Substitutions in a minibinder directed at a SpoU-type methyltransferase

The target was the tRNA/rRNA methyltransferase SpoU type domain-containing protein from Candidatus Dojkabacteria.

Target sequence: MKQLRGTELKRFNKQNSKHNFDILLILENIQYASNVAGIFRTADACGVQEIYLAGSSHTPPFGAKLQKASRSKEKRIPWKYFPNIDKAVKQARHKGYEVVGLELTDESQDIDEFISKNRNYKLAIIVGNEAQGLTNNALNNLDSAIYIPMFGKGASLNVGVSTAVLLYKLILK

Starting minibinder sequence: EPIIEEITFTFDSLEELKEFMKKLKKEGVNFQPEDDDDDDEYYYYGTIEKDGKIYQIIIIVKNGKATVTIRIWNAEDLEEE

Co-folded model of the target and the binder:
């Protein structure tokens, strides 16, 4: 077997079928530019429609090193800044998205439970601050909350990693 | 928190705000497109990268008064991939 590279890799990726989800990501208070840049790359790979950047979230432009990875060789994802989560959610609902949070709460569902009950393919997914998670204001705006089960002793995953896990679980089912 | 510095100030008139925004655009600040909203509270958002720093400029307008918040980030800091 051999690794696909260059033109062969690009041709192979063109053969992938589209998934049925229309996904908007909402990043609340993501404080590290590397996490935001990583989520942009994951969003492009997953065919995410748009990214909302809310509150204290870092936005493009990224510094030179992060910008190198996002040059014209990757599909760009549209994005918009909102000063608070209420304005971001209002716009998401205006566009017809059901609003879900990626957070462990007393009312949250594991990702498989959510998928088994979900009837809507138009989802706005809110992910939160690396240390603090979602604000109470964000939690009050959710239609539902999803968590990724932890089977080790660690309390949580990096926000970029957890976002990628959720997105691929949704689109590859 | 990775924010180096945050500066907040106000304008009591929209005319002063307009002049301030003209200066920012002349200095190269790239403002995102405005919404069509006619809310009593609206906002402007723009950024500029200068000397290894990113300036995040948020302007909230309410009741004829503008509050400007500038957040400053390192473009080359430890948050790299």
């Amino acid at each position: 077997m051999k690794q696909l590279r260059g033109t062969e890799l690009k041709r192979f990726n063109k053969q992938n079928s589209k998934h049925n989800f229309d996904i908007l990501l909402i990043l609340e208070n993501i404080q590290y530019a590397s996490n935001v840049a990583g989520i942009f790359r994951t969003a492009d790979a997953c065919g995410v429609q748009e990214i909302y950047l809310a509150g204290s979230s870092h936005t493009p432009p990224f510094g030179a090193k992060l910008q190198k990875a996002s040059r014209s060789k990757e599909k760009r994802i549209p994005w918009k800044y909102f000063p608070n989560i209420d304005k971001a959610v209002k716009q998401a609902r205006h566009k017809g998205y059901e609003v879900v949070g990626l957070e462990l709460t007393d009312e949250s569902q594991d990702i498989d439970e959510f998928i088994s009950k979900n009837r809507n393919y138009k989802l706005a997914i809110i992910v939160g601050n690396e240390a603090q998670g979602l604000t109470n204001n964000a939690l009050n705006n959710l239609d539902s909350a999803i968590y990724i089960p932890m089977f080790g002793k660690g309390a949580s995953l990096n926000v970029g990693v957890s976002t990628a896990v959720l997105l691929y679980k949704l689109i590859l089912k | 928190e990775p924010i180096i510095e945050e500066i907040t100030f106000t304008f009591d008139s929209l005319e002063e705000l307009k002049e301030f925004m003209k200066k920012l655009k002349k200095e190269g600040v790239n403002f995102q497109p405005e919404d069509d909203d006619d809310d009593d509270e609206y906002y402007y958002y723009g950024t500029i990268e200068k000397d290894g720093k990113i300036y995040q400029i948020i302007i909230i307008v309410k009741n004829g008064k503008a509050t400007v918040t500038i957040r400053i980030w390192n473009a080359e800091d430890l948050e790299e991939e």

All structures and binding effects described here were predicted by computation, and none was measured.

Introduced into the starting design, Gln32Asp produced a large loss in predicted binding. Gln32, in a binder loop, had rested against target Tyr81 and hydrogen-bonded to its backbone. The aspartate kept no stable contact, and a salt bridge from binder Asp39 to target Lys90 also disappeared. Being shorter and lacking an amide donor, aspartate probably could not reproduce the backbone bond.

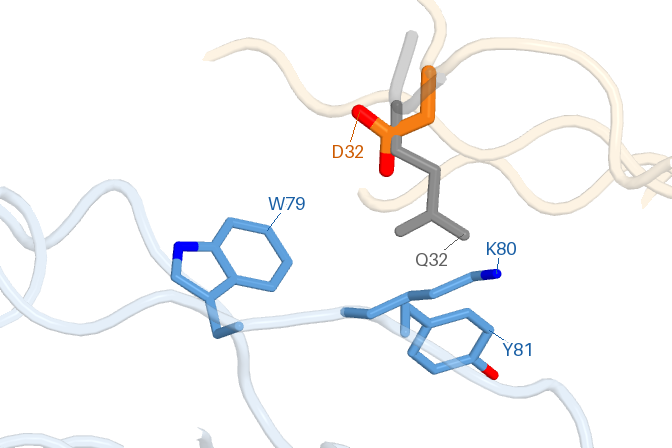
Gln32Asp beside target Trp79, Lys80 and Tyr81, with the old side chain in gray, the new one in orange and target residues in blue. Dashes in these pictures mark polar contacts in a single prediction; a bond that most other predictions lack is treated as absent in the text.

The substitution Tyr45Met, in the binder's second strand, was predicted to be strongly affinity-reducing. Methionine still lay against target Trp79 and Tyr81 but gave up the tyrosine's packing and hydrogen bond with target Thr59. Binder Gln56 bonded to Thr59 instead, while binder Tyr43 lost its packing against target Tyr81 and binder Asp39 its salt bridge. The site appeared to need a ring and hydroxyl that a flexible hydrophobic chain could not replace.

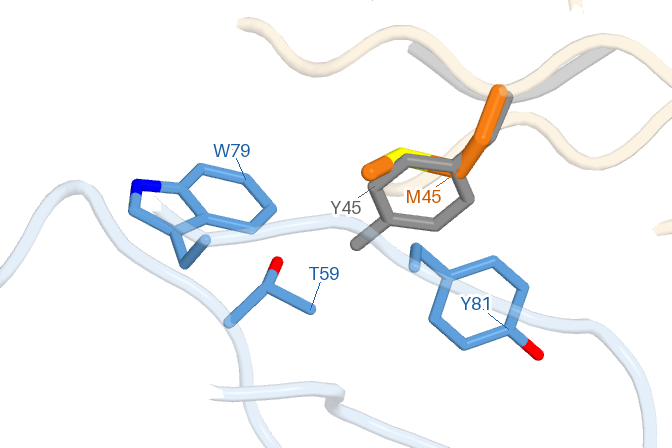
Tyr45Met with target Thr59, Trp79 and Tyr81.

Against the starting design, still the best so far, the Tyr43Val variant lost on predicted affinity. Tyr43, also in the second strand, had stretched across target Tyr81, Phe82, Pro83 and Lys87 and hydrogen-bonded to the Tyr81 backbone. The smaller valine reached only Pro83 and Lys87, and a new salt bridge from binder Glu41 to target Lys87 apparently did not compensate.

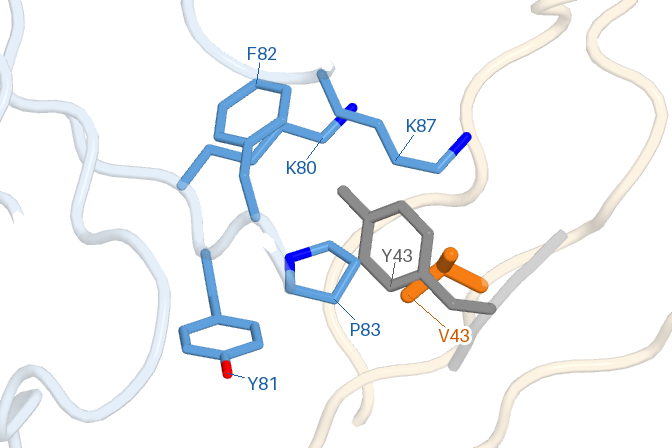
Tyr43Val with target Tyr81, Phe82, Pro83 and Lys87.

Within the binder's second strand, Glu49Leu increased predicted affinity for the target. The glutamate had made no lasting contact, whereas leucine grazed target Pro61, and binder Thr47 now settled against the same proline. A modest nonpolar side chain plausibly suited this surface better than a carboxylate, although the direct contact was slight. The substitution was carried forward.

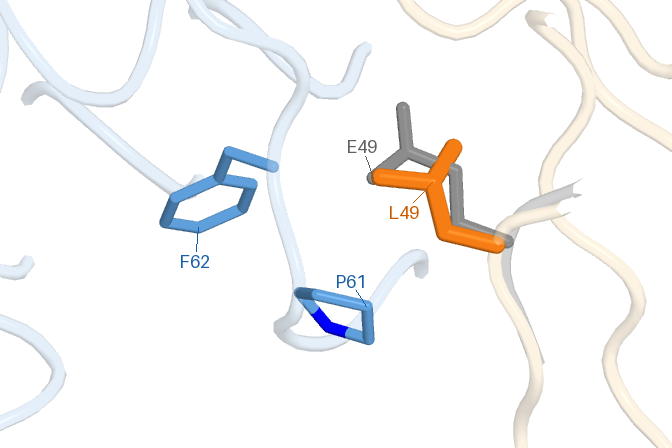
Glu49Leu near target Pro61 and Phe62.

Added to the best design so far, Glu79Pro produced no net change in computed binding. The loop glutamate had only brushed target Tyr32, while proline sat against both Tyr32 and Ser34 of the target. The closer contact brought no evident benefit, and Glu79 was retained.

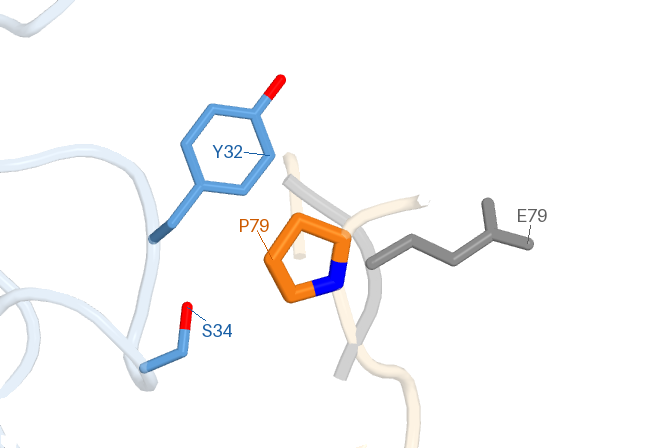
Glu79Pro with target Tyr32 and Ser34.

The paired substitutions Glu1Asn and Trp73Phe were modelled as affinity-enhancing. At the binder's N-terminus, where glutamate had found no steady partner, Asn1 formed a backbone-to-backbone hydrogen bond with target Gln31, bonded to the backbone of target Ala33 and leaned on target His58. In the fourth strand, Phe73 met His58 as the tryptophan had, while binder Pro2 lost its packing against target Tyr32. Anchoring of the terminus was a plausible explanation, but neither substitution was tested alone. Both were carried forward with Leu49.

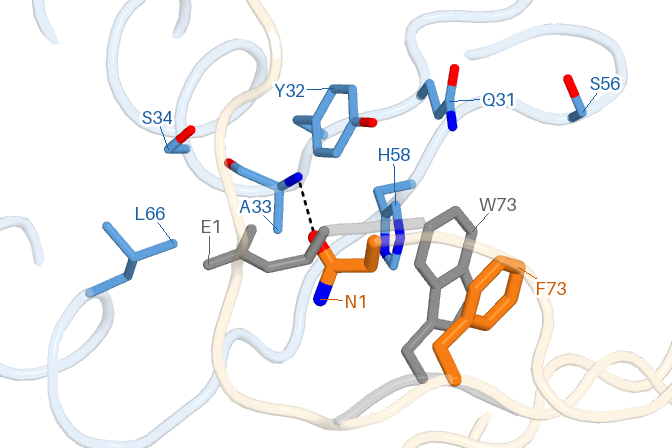
Glu1Asn and Trp73Phe with target Gln31, Tyr32, Ala33 and His58.

Against this new best, the design with Ile54Leu and Gln56Met, both in the third strand, tied on predicted affinity. Ile54 had skimmed target Pro61 and Gly63, whereas leucine packed against target His58 and Pro61, and binder Leu49 also engaged Pro61 more fully. Met56 exchanged the glutamine's hydrogen bond to the target Ser57 backbone for contact with target Tyr81. The added packing may have offset the lost bond, and the pair was not kept.

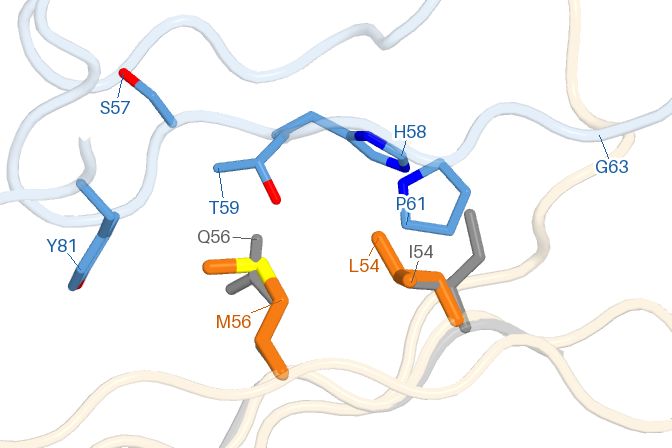
Ile54Leu and Gln56Met with target Ser57, His58, Pro61 and Tyr81.

Within a binder loop, Pro33Phe greatly decreased predicted affinity. Neither residue held a contact with the target, but the surroundings rearranged. Binder Glu34 replaced Asp35 as the partner of target Lys80, binder Asp36 paired with target Lys87 and Lys90, and binder Tyr43 stopped packing against target Tyr81. Proline restricts the backbone and may have held the loop in a favorable shape, whose loss the new salt bridges did not repay.

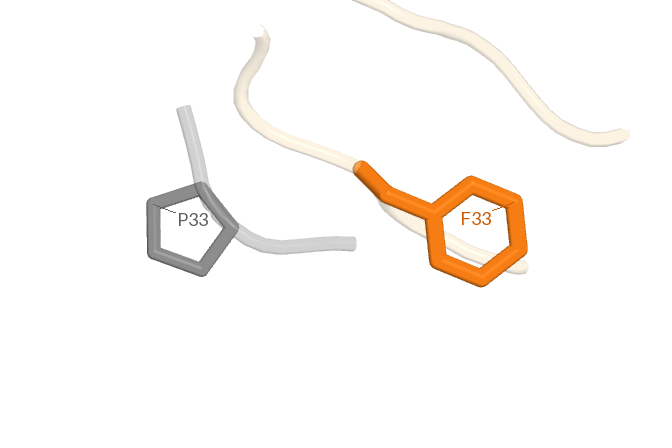
Pro33Phe, with the old binder laid onto the new pose and no target residue near enough to draw.

Introduced together into the best design so far, Tyr43Trp and Glu79Pro produced a large loss in predicted binding. The binder could not be placed reliably on the target, so no new contacts could be assigned. Pro79 had been neutral in an earlier background, which cast suspicion on Trp43 without isolating it. The larger indole, lacking the hydroxyl, may have fitted poorly where tyrosine had bonded to the target Tyr81 backbone.

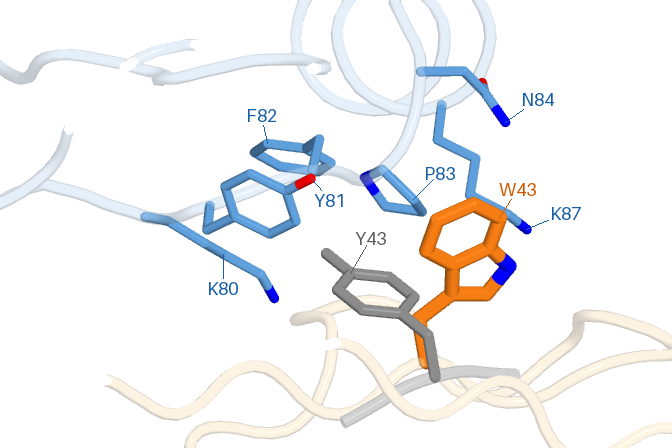
Tyr43Trp laid onto the earlier design's pose, with target Tyr81, Phe82, Pro83 and Lys87.

The loop substitution Glu76Asp was computed to be affinity-neutral. Glutamate had touched target Gly63 and hydrogen-bonded to the backbone of target Ala64. Aspartate preserved both interactions and added packing and a backbone bond with target Lys65. Either acid seemed acceptable, and Glu76 was retained.

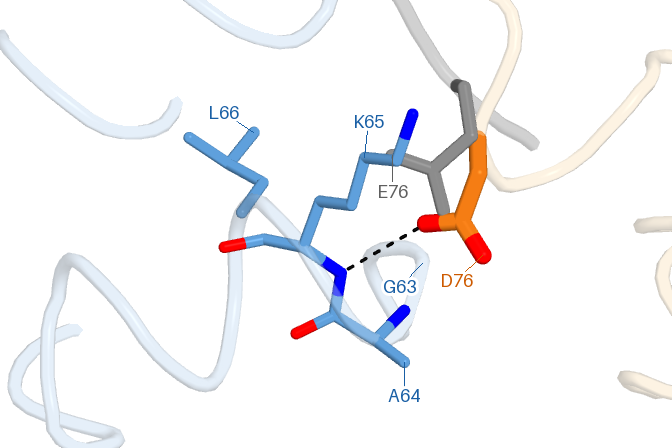
Glu76Asp with target Gly63, Ala64 and Lys65.

Against the best design so far, the variant carrying Asn1Gln and Glu80Gln lost on modelled affinity. Gln1 kept none of the asparagine's contacts with target Gln31, Ala33 and His58, while binder loop residue 80 merely shifted a glancing contact from target Tyr32 to Ser34. Release of the N-terminus was the likelier cause, although the substitutions were not separated.

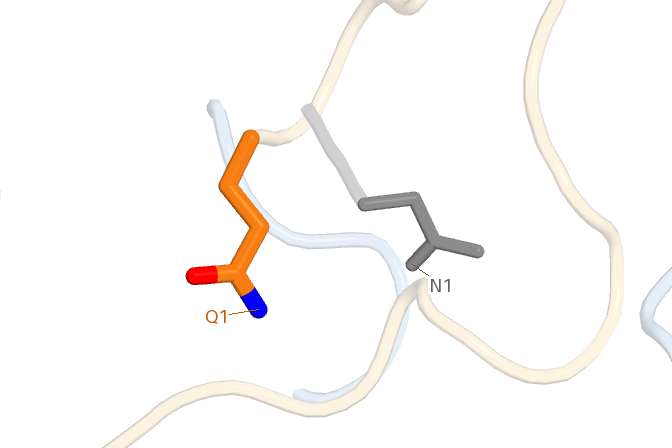
Asn1Gln, with the old binder laid onto the new pose and no target residue near enough to draw.

Within the binder, Gln56Lys and Glu76Asp together decreased predicted affinity. Lys56 hydrogen-bonded to target His58 in place of the Ser57 backbone, and Asp76 this time had no stable contact. Binder Arg71 lost its bond to the target Gly55 backbone, although binder Asn1 gained interactions with target Tyr32 and His58. Since Glu76Asp alone had been neutral, the lysine, by itself or in combination, probably disturbed these backbone bonds.

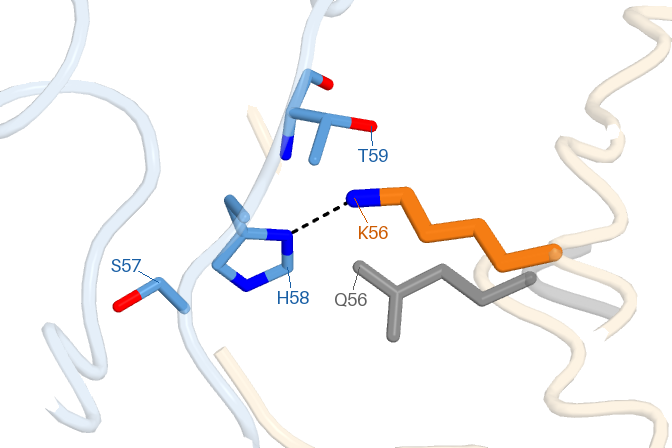
Gln56Lys with target Ser57, His58 and Thr59.

Placed in the best design so far, Glu41Arg produced a large loss in expected binding. The loop glutamate had lain just within reach of target Lys87, and the variant yielded no trustworthy bound arrangement. Repulsion between arginine and that lysine was a reasonable inference, but there were no contacts to confirm it.

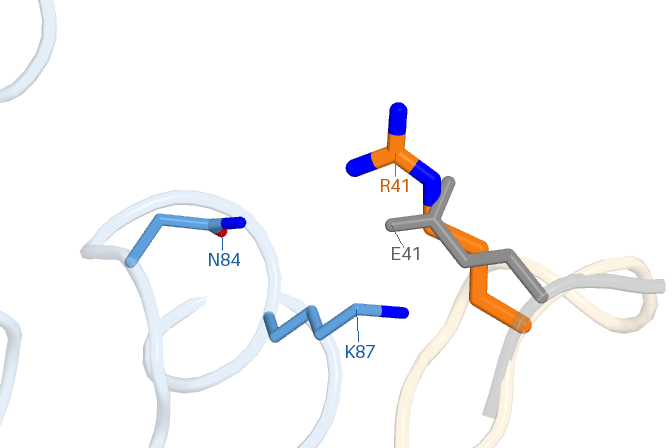
Glu41Arg laid onto the earlier design's pose, with target Asn84 and Lys87.

Gln32Asp, repeated in the best design so far, was again predicted to be strongly affinity-reducing. The glutamine had still held target Tyr81 through packing and a backbone bond, and with aspartate the complex could not be modelled confidently. The gains made elsewhere had apparently not made this interaction dispensable.

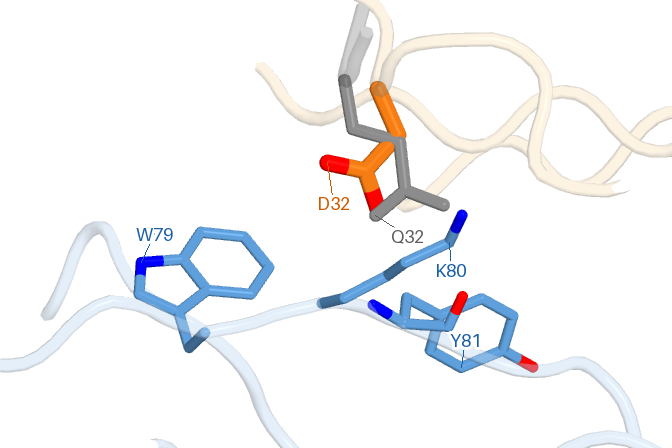
Gln32Asp laid onto the earlier design's pose, with target Trp79, Lys80 and Tyr81.

Against the best design so far, the Leu49Tyr variant lost heavily on predicted affinity. Leucine had lightly touched target Pro61 and Phe62, whereas tyrosine held neither, and binder Asn1 no longer packed against target His58. Binder Pro2, Arg71 and Ala75 gained contacts with target Tyr32, Tyr81 and Gly63, respectively. The bulkier ring may have shifted the binder, but the contacts did not explain the size of the loss.

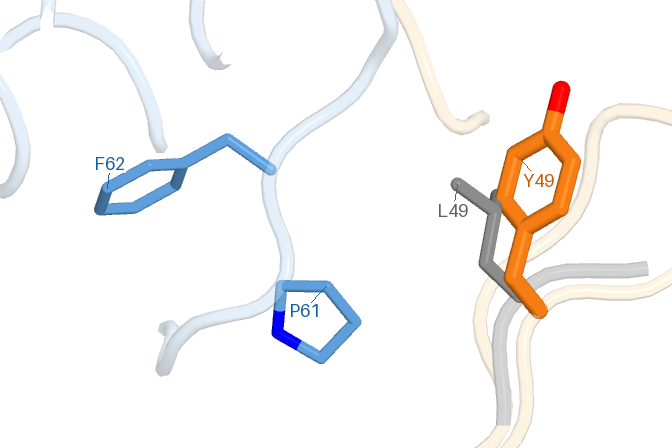
Leu49Tyr near target Pro61 and Phe62.

The best design overall combined Glu1Asn, Glu49Leu and Trp73Phe. It was predicted to bind far better than the starting design, and its interface was modelled with confidence.

Final sequence: NPIIEEITFTFDSLEELKEFMKKLKKEGVNFQPEDDDDDDEYYYYGTILKDGKIYQIIIIVKNGKATVTIRIFNAEDLEEE

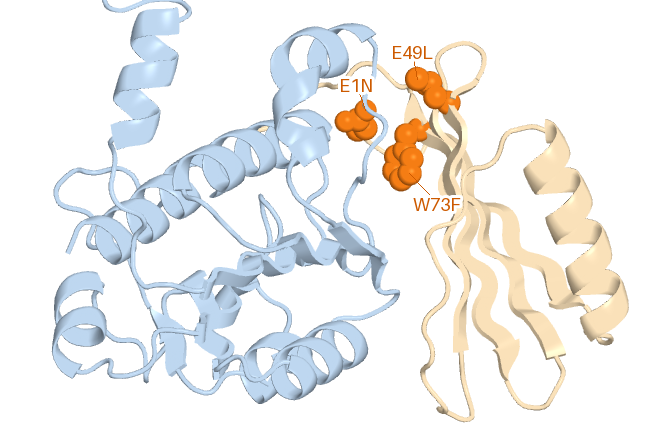
The whole final complex, with the target in pale blue, the binder in pale orange and side chains that differ from the start as orange spheres.

Taken together, the predictions favored a binder centered on target Tyr81. Binder Gln32 and Tyr43 lay against that residue and bonded to its backbone, while binder Tyr45 linked it to target Thr59 and Trp79. These positions called for a long amide at 32 and tyrosines at 43 and 45. Around this core, the predictions favored a medium-sized aliphatic residue at binder position 49, near target Pro61, and the pairing of Asn1 with Phe73 at target His58. Binder Gln56, Arg71 and Glu76 supplied further bonds to the target backbone, with aspartate tolerated at 76 and methionine at 56 when accompanied by Leu54. Binder Asp35 and Ile58 also contacted the target but, like Arg71, were never varied.

The predictions disfavored shortening the binder's core side chains, replacing Pro33 with phenylalanine, placing tyrosine at 49 and introducing positive charge at 41. Less certainly, they also disfavored tryptophan at 43, lysine at 56 and glutamine at 1. Extra peripheral contacts and salt bridges did not rescue predicted binding when the interactions around target Tyr81 were disturbed.